A protein surface built from strand, loop and helix poses a mixed chemical problem: a binder must cover aromatic and aliphatic side chains while giving nearby polar groups a substitute for water. Here that surface belongs to an exonuclease from Absicoccus, possibly a single domain of it, and the binder is a nanobody.

Target sequence: MIDTYVAFDVETPNTRNDRMSAIGIAVIKKNQIADTFYTLINPETYFNAFHMELTHIGPQTVKHAPTFKQAWPTLETYLDQGILLAHNATFDIHVLLFCLKTYHIPWKSYIDYADTVRIGKACYPELENHRLNTMCDALGIPLNHHNALSDAKACASLFTNFYEQINTDYYIRTFDVAQNKTLKPWQ

Starting nanobody: QLQLVESGGGLVQPGGSLRLSCEASGFTFSTSTMGWYRQAPGKQRELVAFILFSGLTSYADSVKGRFTISRDNAKNTVYLQMNSLRPEDTAIYYCAKSSRGTLSDDESFVAYWGKGTPVTVSS

Structure prediction before any mutation:
């Protein structure tokens, strides 16, 4: 029985989406947030003004932060605990995989994940949209949006709500790293 | 309940050594970035050294080569070994836990402070 899920959220320094400037993680066990982790990451690349304004993370903020390579041994211990969750999940998965590729770090060939946007549409079709802030407002979940830890915890909290309403197993997808795409679900 | 408890401070002659300890509880120590700050009389508190959750260390220029930060994750303890002490090292030393995976002279990076342990270097 799957009872461990790992919600995560990344911030990026620019639109290349091949580096991250922060990562937040919330681990769900037995449908409760059991652990969290957050770190700034020195992305070793430039920052766009828009991304700095949105995230409040810039070159001075990360100058002594670990690089992705330095953080990965710790990140791996969290991310390997269960099925990954993210809000608009293919974005965060692509950024993660690009970071691994950039630093030549091997990981897994297949990633099991679920997208809380898709589950939210199933559970709450009446909402105007299924952006993280809209869903959190509707469900009374605290959010400091564009902070990776807050966003990851909010994603986890949404999932714990969905888990009690529907069979979330039907929303688990497998991303094929070699093919850079999600495998089609079987009929 | 989150706590940071420093020990090991005291009076020492110039050229002497002290080892500070900071025992942590109430959070996952092994994946936390920890550090030491100090505040001399009449001065602003300054970052002395830190050790990332990854194990990497960083030191203020004024202490490089004399101070060594280390951690023991089994004991939830971070240490500052201070050798070749000078009168200008006289300060209250504070243990700190980061909220952001690193530390900086900008104290907004600190989630929790210890109560501090005084160090006096005087003949």
């Amino acid at each position: 029985m799957i009872d461990t899920y790992v919600a995560f959220d990344v911030e990026t320094p620019n639109t290349r989406n091949d580096r991250m400037s922060a990562i937040g993680i919330a681990v769900i066990k037995k449908n409760q947030i059991a652990d969290t982790f957050y770190t700034l990451i020195n992305p070793e690349t430039y920052f766009n003004a828009f991304h700095m304004e949105l995230t409040h993370i810039g070159p001075q903020t990360v100058k002594h932060a670990p690089t992705f390579k330095q953080a990965w041994p710790t990140l791996e211990t969290y991310l390997d605990q269960g099925i990954l969750l993210a809000h608009n999940a293919t974005f965060d998965i692509h950024v993660l995989l690009f970071c691994l590729k950039t630093y030549h770090i091997p990981w897994k060939s297949y990633i099991d994940y679920a997208d809380t946007v898709r589950i939210g549409k199933a559970c709450y079709p009446e909402l105007e949209n299924h952006r993280l802030n809209t869903m959190c407002d509707a469900l009374g979940i605290p959010l400091n949006h564009h902070n990776a830890l807050s966003d990851a915890k909010a994603c986890a909290s949404l999932f714990t709500n969905f888990y009690e309403q529907i069979n979330t197993d039907y929303y688990i997808r497998t991303f094929d790293v070699a093919q850079n795409k999600t495998l089609k679900p079987w009929q | 309940q989150l706590q940071l408890v420093e020990s090991g401070g005291g009076l020492v002659q110039p050229g002497g050594s002290l080892r500070l300890s900071c025992e942590a509880s109430g959070f996952t120590f092994s994946t936390s970035t920890m550090g030491w700050y100090r505040q001399a009389p009449g001065k602003q508190r300054e970052l002395v050294a830190f050790i990332l959750f990854s194990g990497l260390t960083s030191y203020a220029d004024s202490v490089k080569g004399r101070f060594t930060i280390s951690r023991d994750n089994a004991k939830n303890t971070v240490y500052l070994q201070m050798n070749s002490l000078r009168p200008e090292d006289t300060a209250i030393y504070y243990c700190a836990k980061s909220s952001r995976g690193t530390l900086s002279d900008d104290e907004s990076f600190v989630a929790y402070w210890g109560k501090g342990t005084p160090v006096t270097v005087s003949s």

All structures and binding outcomes here come from computation, not experiment. Residues are numbered sequentially along each chain, without an antibody numbering scheme. Every mutation is in the binder. Each mutant is made from and compared with the running best, initially the starting nanobody, and only improvements are carried forward.

## Mutant 1

Bearing the F53→L and L56→T substitutions in CDR2, the binder is predicted to bind far less strongly. F53 normally lies against target F37, T39, P66, A71 and T74, and L56 against target Q70. The mutant cannot be placed reliably. Losing the broad aromatic ring is a plausible cause, but the two mutations are not separated.

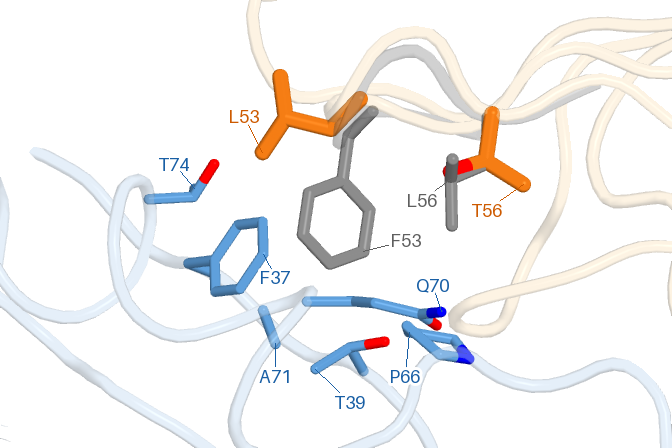
F53→L and L56→T laid onto the earlier pose, with old side chains gray, new ones orange and target F37, T39, P66, Q70, A71 and T74 blue. Dashes in these pictures mark polar contacts in a single prediction; the text goes by what most predictions agree on, which may be fewer bonds.

## Mutant 2

The T31→F and S99→D mutations compromise predicted affinity. In CDR1, T31 contacts target F37, T74 and Y78 and hydrogen-bonds to the last, while S99 in CDR3 only grazes target Y38. No dependable pose results. Phenylalanine removes a hydroxyl and may crowd the site, although the new charge could also contribute.

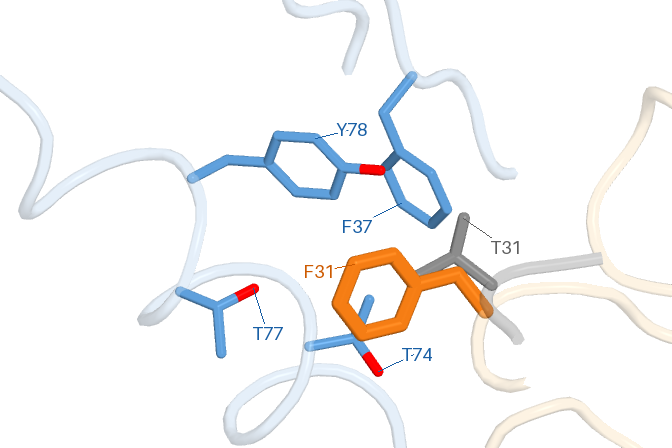
T31→F beside target F37, T74, T77 and Y78.

## Mutant 3

Owing to L52→F, the modelled complex weakens greatly. This CDR2 leucine rests on target P66, a nonpolar loop contact. The mutant's placement is uncertain, but the result suggests that this spot depends on leucine's shape as well as its hydrophobicity.

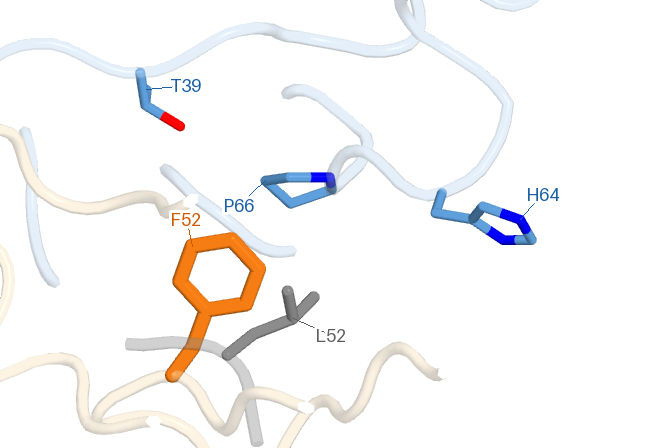
L52→F beside target T39, H64 and P66.

## Mutant 4

The likely effect of T31→I and T102→L is that binding, as computed, gets much weaker. T31 hydrogen-bonds to target Y78, while T102 in CDR3 bonds to the backbone of target H64 and touches target H64 and A65. No clear pose emerges. Neither new side chain can hydrogen-bond, so either could be responsible.

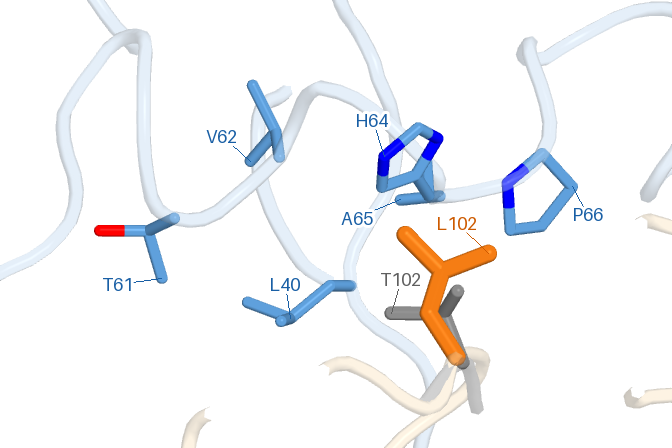
T102→L laid onto the earlier pose, near target T61, H64 and A65.

## Mutant 5

With S54→T and R100→T, predicted binding improves greatly. Position 54 still touches target Q70, and position 100 in CDR3 keeps its packing and backbone-to-backbone hydrogen bond with target L40, so the contacts do not explain the gain. Threonine's β-branch may steady one or both loops. Both mutations enter the running best.

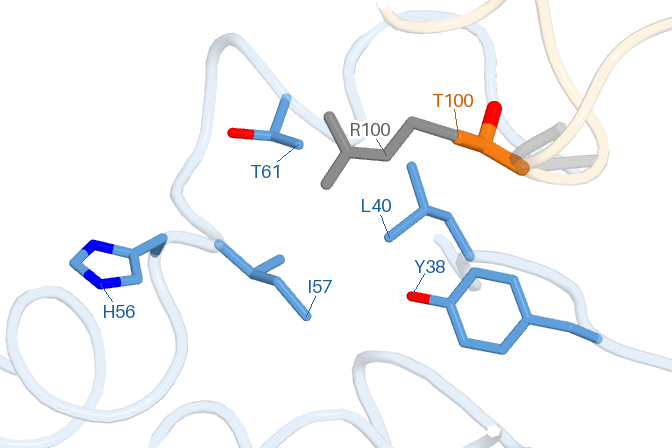
R100→T near target Y38, L40 and T61.

## Mutant 6

Bearing L56→H and T100→P, the binder is expected to bind far less strongly. L56 contacts target Q70 and T100 pairs with the backbone of target L40, but their replacements cannot be located with confidence. Proline lacks an amide hydrogen and restricts the backbone, which could disrupt that pairing, though this mutant alone cannot assign blame.

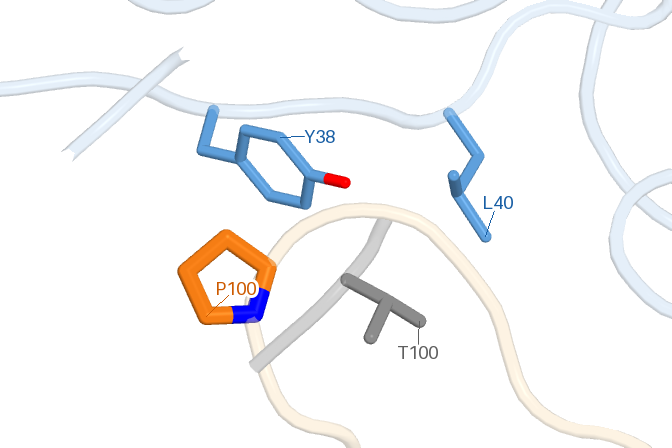
T100→P beside target Y38 and L40.

## Mutant 7

The T31→S and T102→S mutations compromise computed affinity. Both serines preserve the hydrogen bonds, but each lacks a methyl group. S31 still packs against target F37 but no longer against T74 or Y78, and S102 retains packing with target A65 but not H64. Thinner packing at either position may account for the decline.

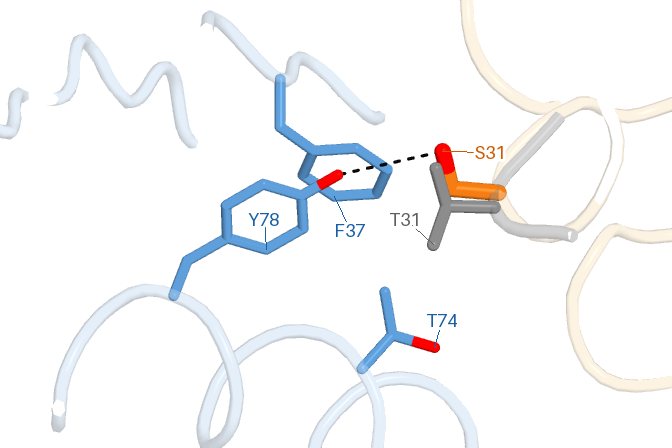
T31→S beside target F37, T74 and Y78.

## Mutant 8

Owing to T102→E, the predicted complex weakens sharply. Threonine holds a hydroxyl against the backbone of target H64 and fits beside target A65, whereas the glutamate mutant has no trustworthy pose. A long carboxylate side chain probably cannot reproduce this short-range fit.

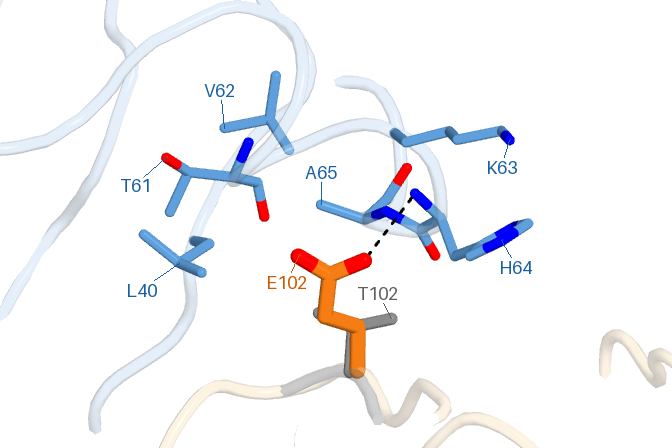
T102→E near target T61, K63, H64 and A65.

## Mutant 9

The expected effect of S58→N and A111→D is that binding gets stronger. Neither original residue contacts the target consistently. N58 in CDR2 now reaches target H64, packing against it and forming a hydrogen bond, while D111 in CDR3 gains no stable contact. The longer amide offers the more direct explanation, but it is not tested alone. Both mutations are carried forward.

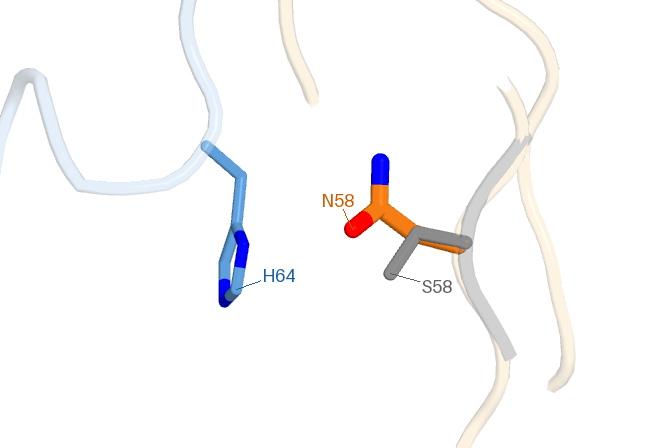
S58→N beside target H64.

## Mutant 10

With S98→A and T100→S, predicted binding suffers. Position 98 in CDR3 has no lasting target contact in either form, and S100 keeps threonine's contacts with target Y38 and L40, including the backbone bond. Binder F109, however, loses its packing against target L40, suggesting that one or both mutations shift CDR3.

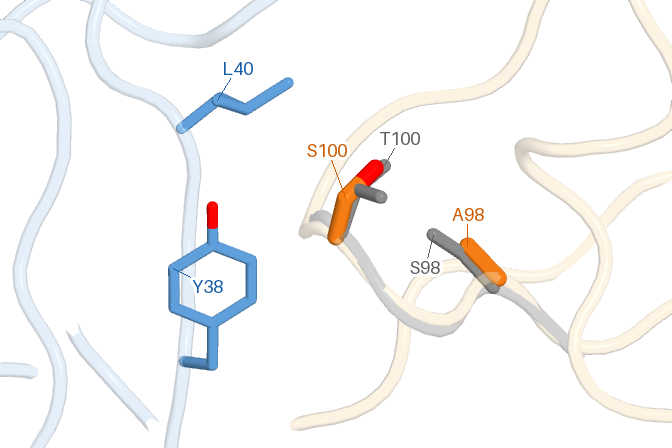
T100→S and S98→A with target Y38 and L40.

## Mutant 11

Bearing the L56→H substitution, the binder is predicted to bind more strongly. Histidine retains leucine's packing against target Q70 and adds a hydrogen bond to it, so the polar ring appears to suit this glutamine better. H56 joins the running best. In hindsight, proline is the probable liability in mutant 6.

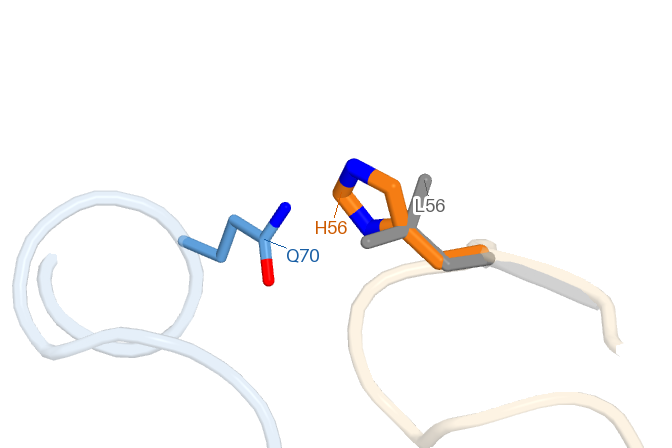
L56→H beside target Q70.

## Mutant 12

The T100→E mutation compromises modelled affinity. Packing and the backbone hydrogen bond with target L40 both persist, leaving the loss unexplained by contacts. A charge beside leucine, or a looser loop without threonine's branch, may be the cost.

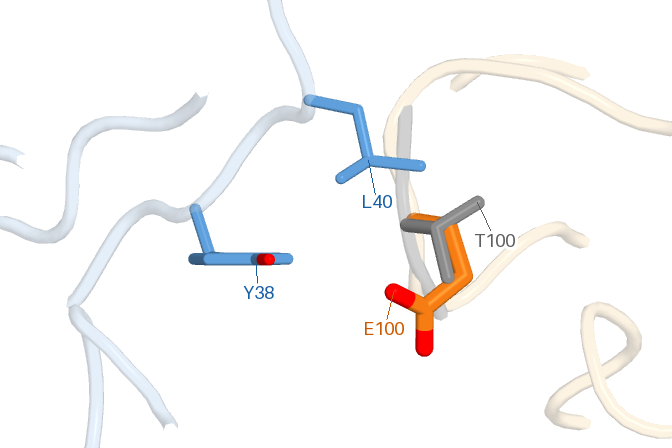
T100→E beside target Y38 and L40.

## Mutant 13

Owing to L52→Y and F53→L, the computed complex weakens severely. L52 and F53 ordinarily share target P66, with F53 also spanning the adjacent strand and helix. The new contacts cannot be assigned reliably. Consistent with mutants 1 and 3, the aliphatic and aromatic side chains seem unable to trade places.

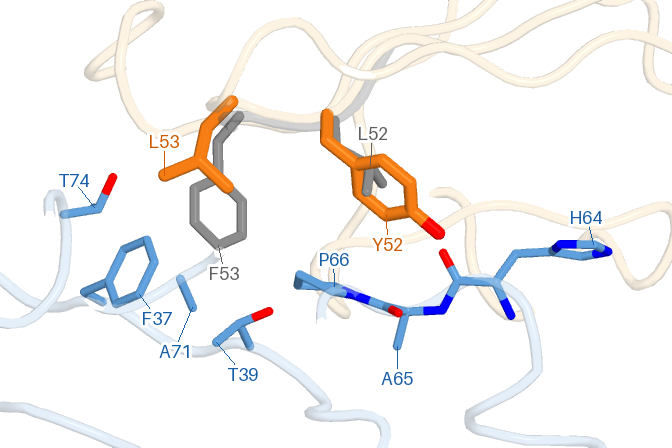
L52→Y and F53→L laid onto the earlier pose, near target F37, H64, P66 and A71.

## Mutant 14

The predicted effect of S99→R and F109→L is that binding gets weaker. R99, like serine, only brushes target Y38. F109 in CDR3 covers target L40 and T61, whereas L109 holds neither, and a contact gained between binder T100 and target Y38 does not compensate. Leucine may lack the necessary reach, although an effect of arginine is not excluded.

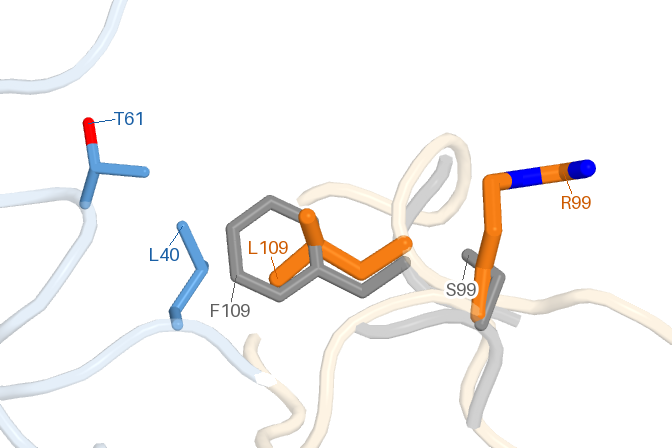
F109→L and S99→R with target L40 and T61.

## Mutant 15

With T31→S, predicted binding is essentially unaffected. Serine keeps the hydrogen bond to target Y78 and the contact with target F37, while giving up packing against target T74 and Y78. The methyl group thus seems dispensable, which points to T102→S as the likelier cause in mutant 7. The running best retains T31.

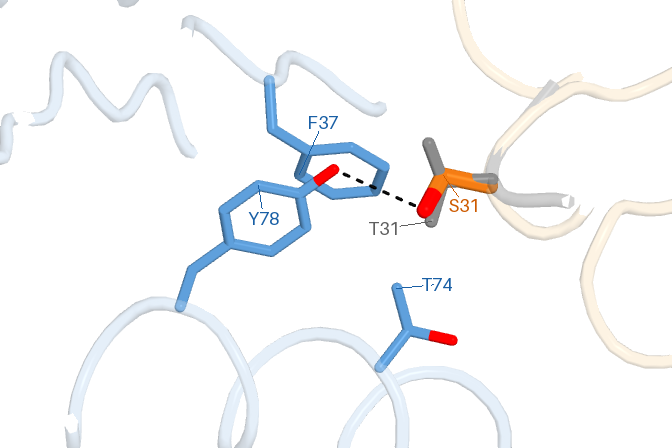
T31→S with target F37, T74 and Y78.

## Mutant 16

Bearing T54→M and T100→Y, the binder is computed to bind less strongly. M54 adds target P66 to its contact with target Q70, and Y100 adds target Y38 while preserving both interactions with target L40. These extra contacts do not explain the decline. Greater bulk or the loss of β-branching may unsettle either loop.

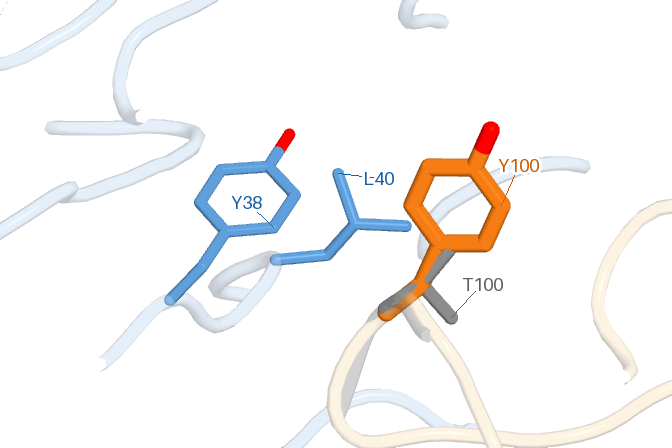
T100→Y beside target Y38 and L40.

## Mutant 17

The L52→I and T102→D mutations severely compromise predicted affinity. In the running best, L52 meets target P66, and T102 touches target A65 while bonding to the backbone of target H64. The mutant yields no convincing arrangement. Isoleucine moves a branch point and aspartate replaces a hydroxyl with a charge, and either might spoil a close fit.

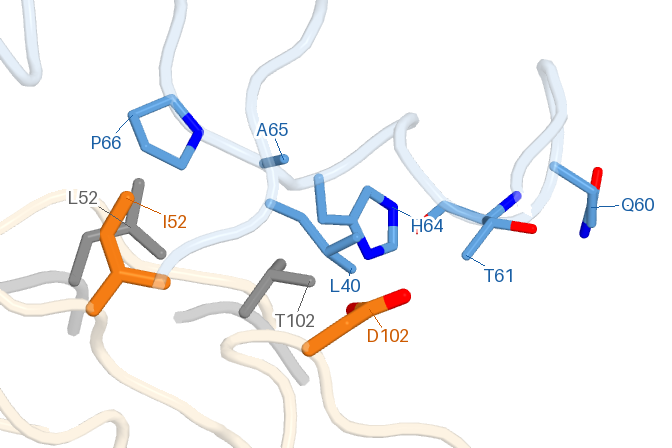
T102→D and L52→I near target T61, H64, A65 and P66.

## Mutant 18

Owing to T31→F and T102→A, the modelled complex weakens greatly. The mutations remove the hydroxyls that bond to target Y78 and to the backbone of target H64, respectively, and the binding geometry becomes uncertain. As in mutant 4, losing both polar anchors is a plausible cause, with their separate shares unknown.

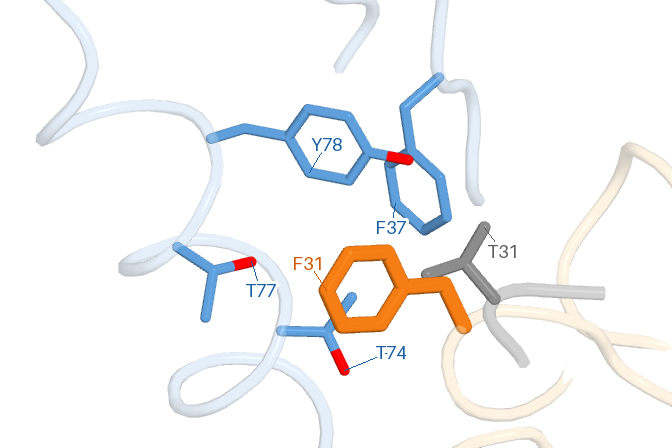
T31→F with target F37, T74, T77 and Y78.

## The resulting interface

The overall best is mutant 11, which carries S54→T, L56→H, S58→N, R100→T and A111→D. It has a confidently modelled interface and is predicted to bind far more strongly than the start.

Final sequence: QLQLVESGGGLVQPGGSLRLSCEASGFTFSTSTMGWYRQAPGKQRELVAFILFTGHTNYADSVKGRFTISRDNAKNTVYLQMNSLRPEDTAIYYCAKSSTGTLSDDESFVDYWGKGTPVTVSS

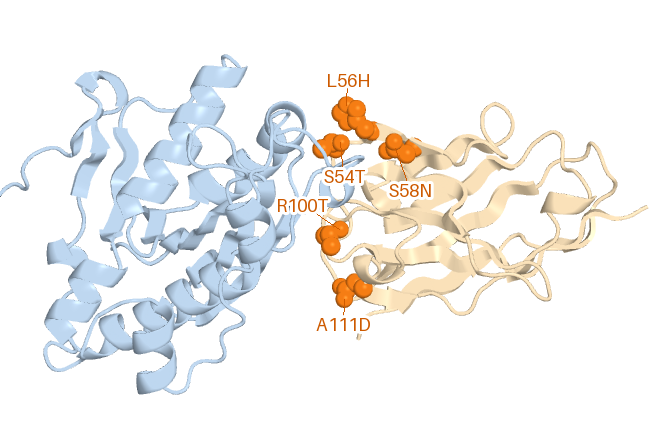
The final complex, with the target pale blue, the binder pale orange and side chains that differ from the start as orange spheres.

The predictions favor a nonpolar core of specific shape: leucine at binder position 52 against target P66, and phenylalanine at 53 spanning target F37, T39, P66, A71 and T74. They also favor keeping F109 over target L40 and T61, although both phenylalanines are changed only in double mutants. Binder F50 contacts target H64 but is untested.

Around this core, they favor compact polar residues: threonine or serine at 31 for target Y78, threonine at 102 for the backbone of target H64, and threonine at 100, whose backbone pairs with target L40. Histidine at 56 suits target Q70, which binder T54 also touches. N58 and D111 are supported only as a pair, and the bond from N58 to target H64 is not among the final model's steady contacts.

The predictions disfavor an aromatic ring at 52 and glutamate at 100 or 102. Less directly, they argue against proline at 100 and nonpolar replacements at 31 or 102. Overall, this target appears to reward close fit and well-placed hydrogen bonds more than added bulk.